# Side-chain choices in a minibinder against a bacterial Aha1-like protein

The target was a bacterial protein containing an Activator of Hsp90 ATPase homologue 1/2-like C-terminal domain. Its site combined one face of a helix with nearby strands and loops, offering aromatic and proline surfaces alongside charged side chains.

Target sequence: MSEVSDGNSTVSGLEILSTRTFDAPRERVFLAWTDPVHLARWWGPKGFRNTFQEFELRSGGAWRFVMHGPDGVDYRNHSVFLEITEPERIVFDHMSGPHFRVIATFDEAGATVGNTKLTYRMVFETAAACAQVKTFALKANEESFDRLAAELKQMAAG

Starting binder, 66 residues: MSEEENEEFRRTLDEAIEFLEANGADPELIEYVKEARENVPYISAEYASFILLRLYIVKKIILEAQ

In silico complex, binder last:
């Protein structure tokens, strides 16, 4: 299994692993992932906006949305939720090809109470599918996590 | 996708191929996009969106490295 490390991310054949520590308790991070108003505000690369068409937050529930790029292009997305275990884990399958599973876990970070370590795993059926996604996932995940950090700050101010 | 959407997607892929070749991008990526270009009528709108998103990010990375 070959591994590639790029800042907060590691690629190993069938998966891309990204981590980020946020200055927010797990409850707030989990809310940012599970409230569609918050999720729509931060999901995706810098400059992207989201319109959620379906957001059925339960095992087997559909998550269908359109990402509106700053380039004026609309990007259609379909995922299916597999597990929602508050405040620890969310698992969903990306269905709008290639197929991969996302496993997001939220742990209390070290000795600092109120911080959360997100571990974001993208798990692929084949190395070829993983390789296709890695060409852009490192950049996209970094930008999305920056947006999540900003959303978490806004939630604390309100 | 509709015939009009297929033609727009082909045009977008042609422009992407030209950009990638001009910038010396990974030959395997270029071949992948050319194959997709030949199979446009059989590509779902959702998979086309994935291809387009991948291309958008790759182009951004290339341009930022300059």
């Amino acid at each position: 299994m070959s591994e590639v490390s790029d800042g907060n991310s590691t690629v190993s054949g069938l998966e891309i692993l990204s981590t980020r520590t946020f200055d927010a308790p797990r409850e707030r991070v989990f809310l940012a992932w599970t409230d569609p108003v918050h999720l729509a505000r931060w999901w995706g690369p810098k400059g992207f906006r989201n319109t959620f068409q379906e957001f059925e937050l339960r095992s087997g529930g559909a998550w269908r949305f359109v990402m509106h790029g700053p380039d004026g292009v609309d990007y259609r997305n379909h995922s299916v939720f597999l597990e929602i275990t508050e405040p620890e884990r969310i698992v969903f399958d990306h269905m709008s090809g290639p197929h991969f599973r996302v496993i997001a876990t939220f742990d209390e970070a070290g000795a600092t109470v109120g911080n959360t370590k997100l571990t974001y795993r993208m798990v692929f059926e084949t190395a070829a599918a993983c390789a296709q996604v890695k060409t852009f996932a490192l950049k996209a995940n970094e930008e999305s996590f920056d947006r999540l950090a900003a959303e978490l700050k806004q939630m604390a101010a309100g | 996708m509709s015939e009009e959407e297929n033609e727009e997607f082909r045009r977008t892929l042609d422009e992407a191929i030209e950009f990638l070749e001009a910038n010396g991008a990974d030959p395997e990526l270029i071949e992948y996009v050319k194959e997709a270009r030949e199979n446009v009528p059989y590509i779902s709108a959702e998979y086309a969106s994935f291809i387009l998103l991948r291309l958008y990010i790759v182009k951004k990375i290339i341009l930022e490295a300059q």

The binder met the site mainly through its third helix. All structures and substitution effects here came from computational prediction, and none was measured.

## Design 1: F50K

The predicted binding outlook for F50K was strongly negative. In helix 3, the binder's Phe50 had rested against target Gly97, Pro98, Val133 and Phe136, but with lysine the binder could not be placed reliably. Swapping a ring for a charge probably suited this nonpolar patch poorly. The starting sequence remained the current lead.

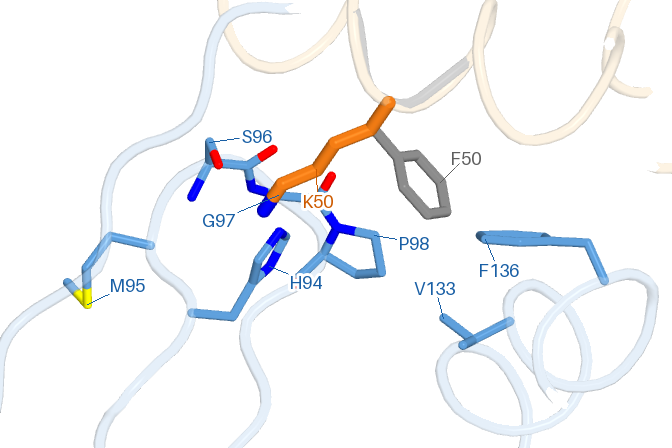
F50K laid onto the earlier pose, with the old side chain gray, the new one orange, and target residues including Pro98, Val133 and Phe136 blue. Each close-up shows one of several predicted models, with close polar atoms joined by dashes; the text counts only contacts that most of the models share.

## Design 2: S49V

Per the model, S49V probably lowered affinity sharply, and it was not kept. The binder's Ser49 had lain against target Tyr75 and Arg76, hydrogen-bonding to the latter's backbone. Valine has a branched side chain with no hydroxyl to make that bond, which may explain why no dependable pose emerged.

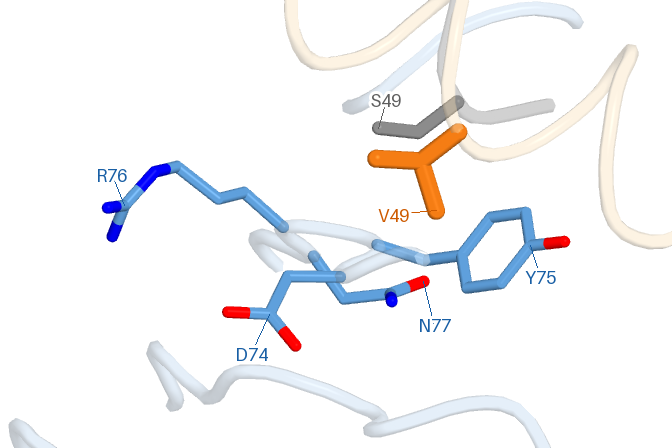
S49V beside target Asp74, Tyr75, Arg76 and Asn77.

## Design 3: S49W

In summary, S49W was a large predicted setback. Again the binder's placement became uncertain. Tryptophan also removed the hydroxyl that had bonded to target Arg76, while adding far more bulk, suggesting that this close approach to the strand needed a small polar residue. The binder kept Ser49.

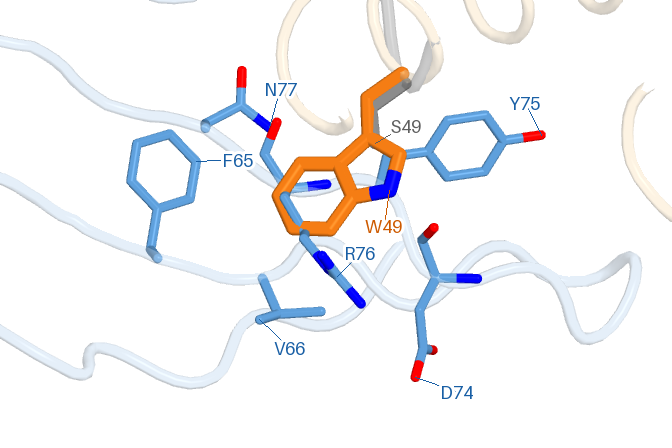
S49W laid onto the earlier pose, near target Phe65, Val66, Tyr75 and Arg76.

## Design 4: I57M

I57M appeared to improve predicted binding. Farther along helix 3, Ile57 had touched target Phe136 and Lys139. Methionine kept both and reached target Pro45 and Ala140, plausibly because its unbranched chain extended farther. Although binder Tyr47 lost contact with target Pro98, and binder Glu64 came near the like-charged target Glu143, this became the current lead.

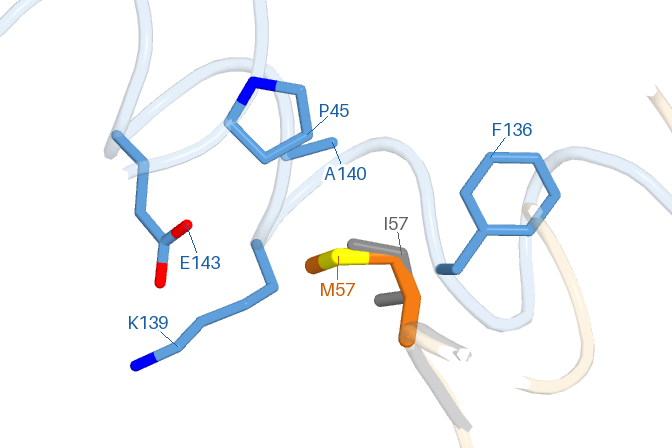
I57M among target Pro45, Phe136, Lys139 and Ala140.

## Design 5: R54I

The R54I variant showed essentially unchanged binding in the prediction. Binder Arg54 had contacted Gln132 and Phe136 on the target helix and hydrogen-bonded to its Thr135. Isoleucine retained only Phe136, while binder Tyr47 and Phe50 picked up target Pro98 and His94, respectively. Gains may have offset losses, and the substitution was not kept.

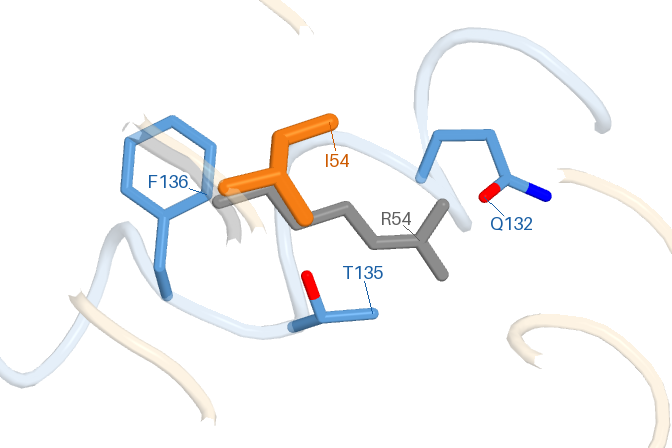
R54I facing target Gln132, Thr135 and Phe136.

## Design 6: M57F

For M57F, the computed outlook was negative. Phenylalanine touched the same target residues as methionine, but binder Tyr32, Arg54 and Ile61 lost their respective contacts with target Gln132, Thr135 and Lys139. Binder Lys60 also moved against the like-charged target Lys139. The rigid ring may have unsettled its surroundings, and Met57 stayed in the binder.

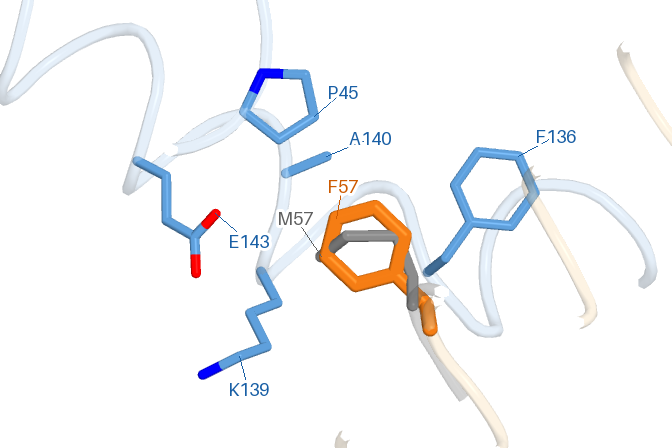
M57F with target Pro45, Phe136, Lys139 and Ala140.

## Design 7: R54M

According to the model, R54M probably boosted affinity. Methionine gave up arginine's contacts with target Gln132 and Thr135 but stayed against Phe136, and binder Tyr47 regained target Pro98. Isoleucine had done much the same without benefit, so the contacts alone did not explain the gain. The current lead now carried I57M and R54M.

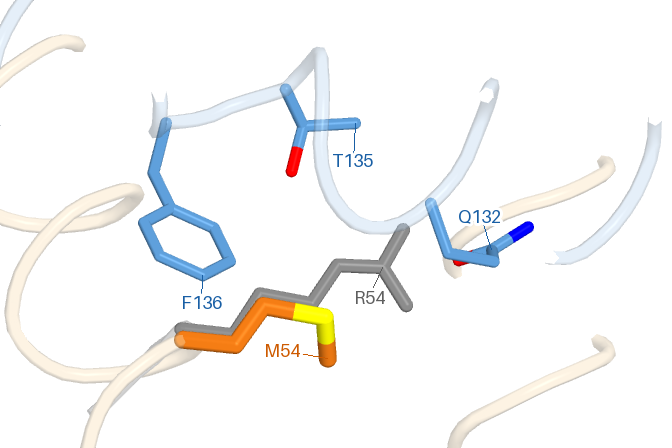
R54M beside target Gln132, Thr135 and Phe136.

## Design 8: M57W

M57W amounted to a major predicted setback and was dropped. Tryptophan preserved methionine's contacts with target Pro45, Phe136, Lys139 and Ala140, and added Glu143. As with phenylalanine, a bulky ring seemed to fit poorly, however many neighbors it touched.

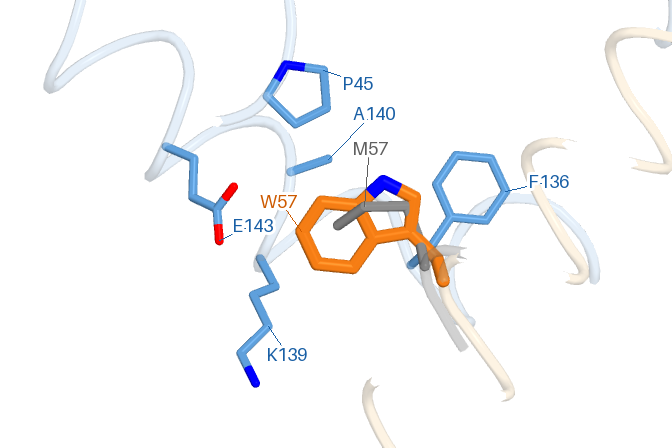
M57W among target Pro45, Phe136, Lys139, Ala140 and Glu143.

## Design 9: T12A

T12A appeared to have no real effect on modelled binding. Neither threonine nor alanine at this helix 1 position made a lasting contact with the target, and the current lead stood.

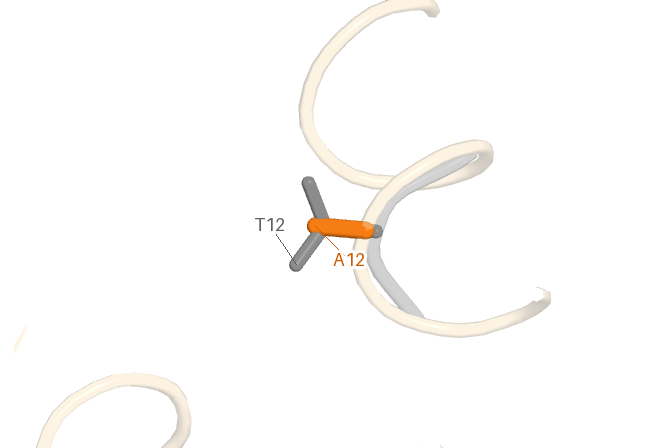
T12A, with no target residue near enough to draw.

## Design 10: M54L

The M54L variant showed about the same predicted binding as the current lead. Leucine maintained the contact with target Phe136 and added Gln132. It seemed a comparable nonpolar partner for the ring, but methionine was retained.

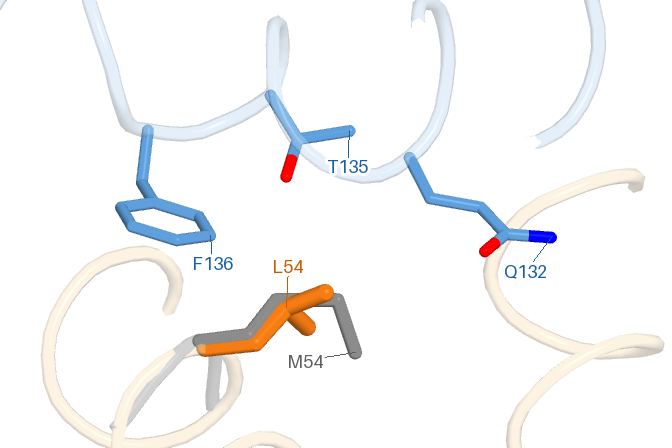
M54L next to target Gln132, Thr135 and Phe136.

## Design 11: E28R

The modelled outlook for E28R was neutral. Glu28, in the binder's second helix, had only grazed target Gln132, and arginine found no consistent partner. The charge reversal was probably too peripheral to matter and was not carried forward.

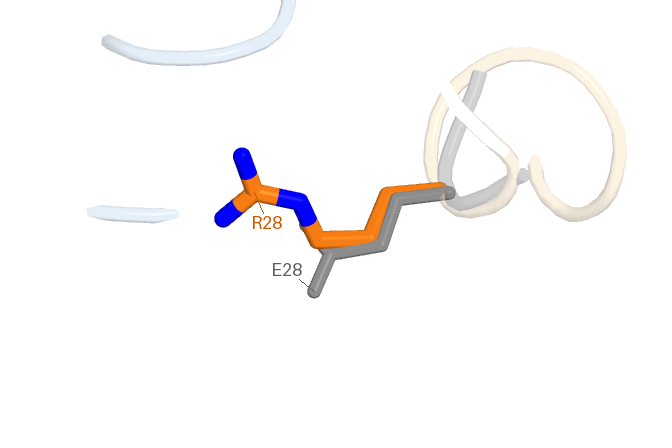
E28R, with no target residue within drawing range.

## Design 12: M54S

Per the model, M54S probably weakened binding. Serine still touched target Phe136, and binder Phe50 gained target His94. A small polar side chain presumably covered the Phe136 ring less well than methionine, which stayed.

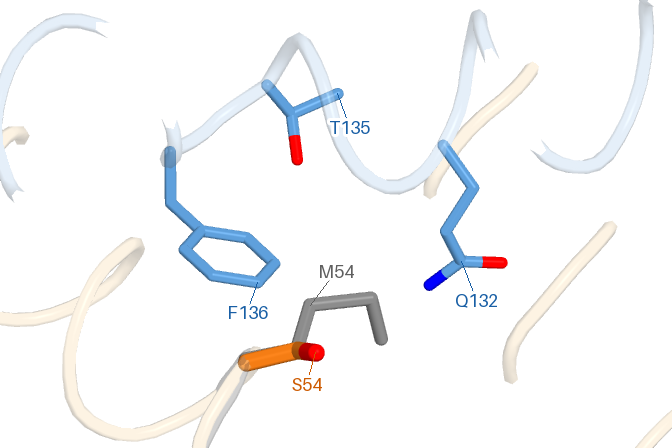
M54S near target Gln132, Thr135 and Phe136.

## Design 13: L53R

The prediction for L53R came out as a setback. Leu53, midway along the binder's helix 3, had nestled against target Phe48 and Tyr75. Arginine kept these and reached target Met67, while binder Met57 lost target Lys139. Placing a charge among hydrophobic groups likely outweighed the extra reach, and the current lead was unchanged.

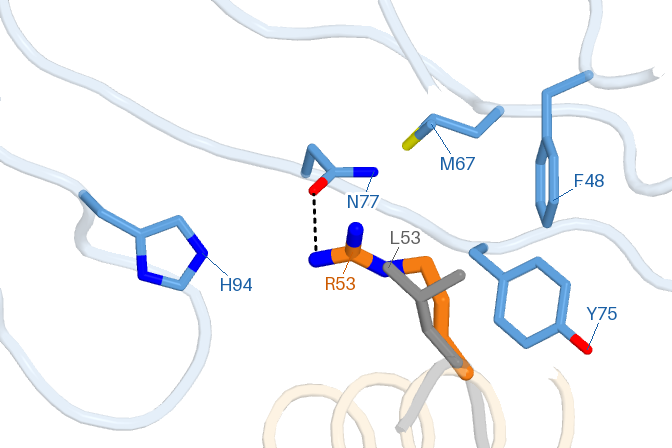
L53R among target Phe48, Met67, Tyr75, Asn77 and His94.

## Design 14: I61L

I61L appeared to impair computed binding. Near the end of helix 3, leucine met target Phe136 and Lys139 just as isoleucine had, but binder Glu64 lost its salt bridge to that lysine. The different branching may have disturbed the pairing. Isoleucine was retained.

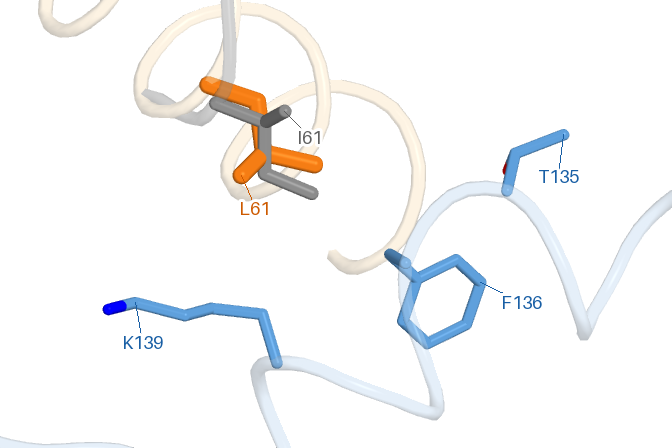
I61L beside target Thr135, Phe136 and Lys139.

## Design 15: L53F

The L53F variant showed better predicted binding. Phenylalanine held leucine's contacts with target Phe48 and Tyr75 and extended to Pro45, Met67 and Phe136. Unlike arginine, it added reach without charge, which probably suited this aromatic-rich patch. L53F joined R54M and I57M in the current lead.

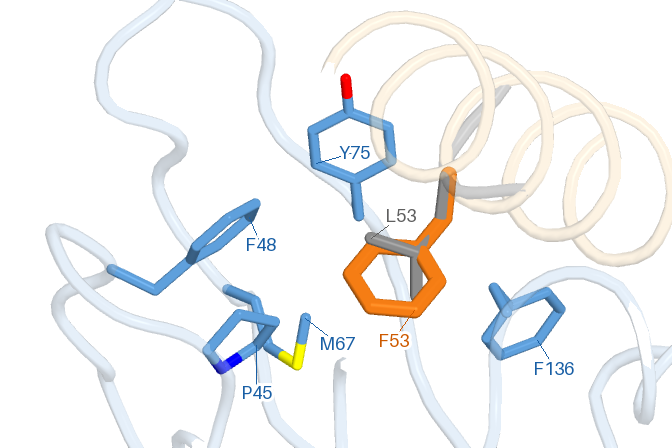
L53F among target Pro45, Phe48, Met67, Tyr75 and Phe136.

## Design 16: M57T

The computed binding outlook for M57T was strongly negative. Where binder Met57 had spanned target Pro45, Phe136, Lys139 and Ala140, threonine touched only Phe136. The shorter, more polar side chain probably left this space underfilled, and the current lead kept methionine.

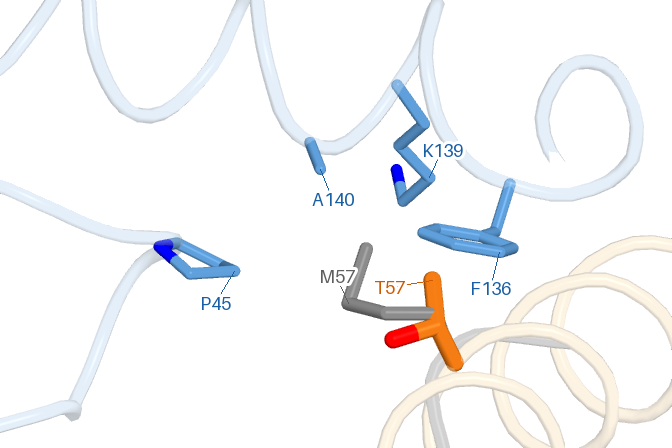
M57T near target Pro45, Phe136, Lys139 and Ala140.

## Design 17: Y32F

Per the model, Y32F probably left affinity about the same. Either ring at this helix 2 position leaned on target Gln132, suggesting that the hydroxyl contributed little. The binder kept Tyr32.

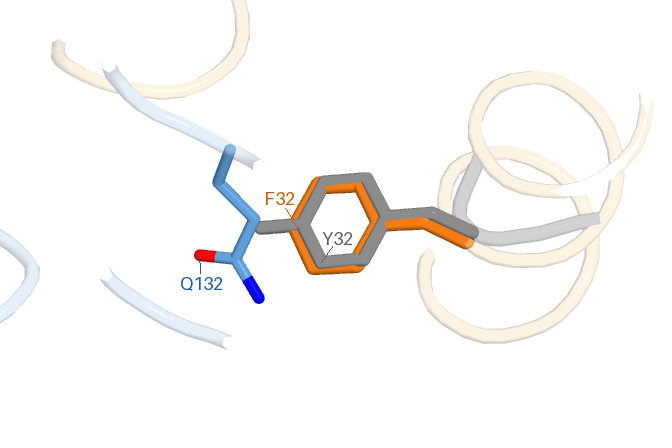
Y32F beside target Gln132.

## What the predictions favored

The best design overall carried L53F, R54M and I57M. It was predicted to bind far better than the starting binder, with a confidently modelled interface.

Final binder: MSEEENEEFRRTLDEAIEFLEANGADPELIEYVKEARENVPYISAEYASFILFMLYMVKKIILEAQ

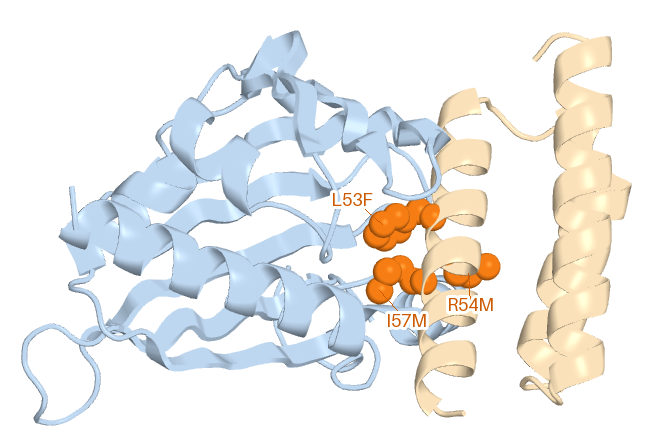
The final complex, with the target pale blue, the binder pale orange, and the substituted side chains Phe53, Met54 and Met57 as orange spheres.

The predictions favored a hydrophobic face on the binder's third helix, gathered around target Phe136. Phe50 and Phe53 supplied its aromatic center, and a positive charge fared poorly at either position, especially 50. Position 57 preferred the long, flexible chain of methionine over both shorter branched residues and bulky rings. Position 54 did best with methionine or leucine, whereas isoleucine offered no gain over arginine and serine seemed too small or polar. At 61, isoleucine was preferred to leucine, so shape appeared to matter as well as hydrophobicity.

Beside that core, the models favored a small hydrogen-bonding serine at binder position 49, against the backbone of target Arg76, with valine and tryptophan both to be avoided. Binder Glu46, Lys60 and Glu64 formed modelled salt bridges with target Arg64, Glu143 and Lys139, respectively, though none was substituted directly. The changes tried in the binder's first two helices made little predicted difference.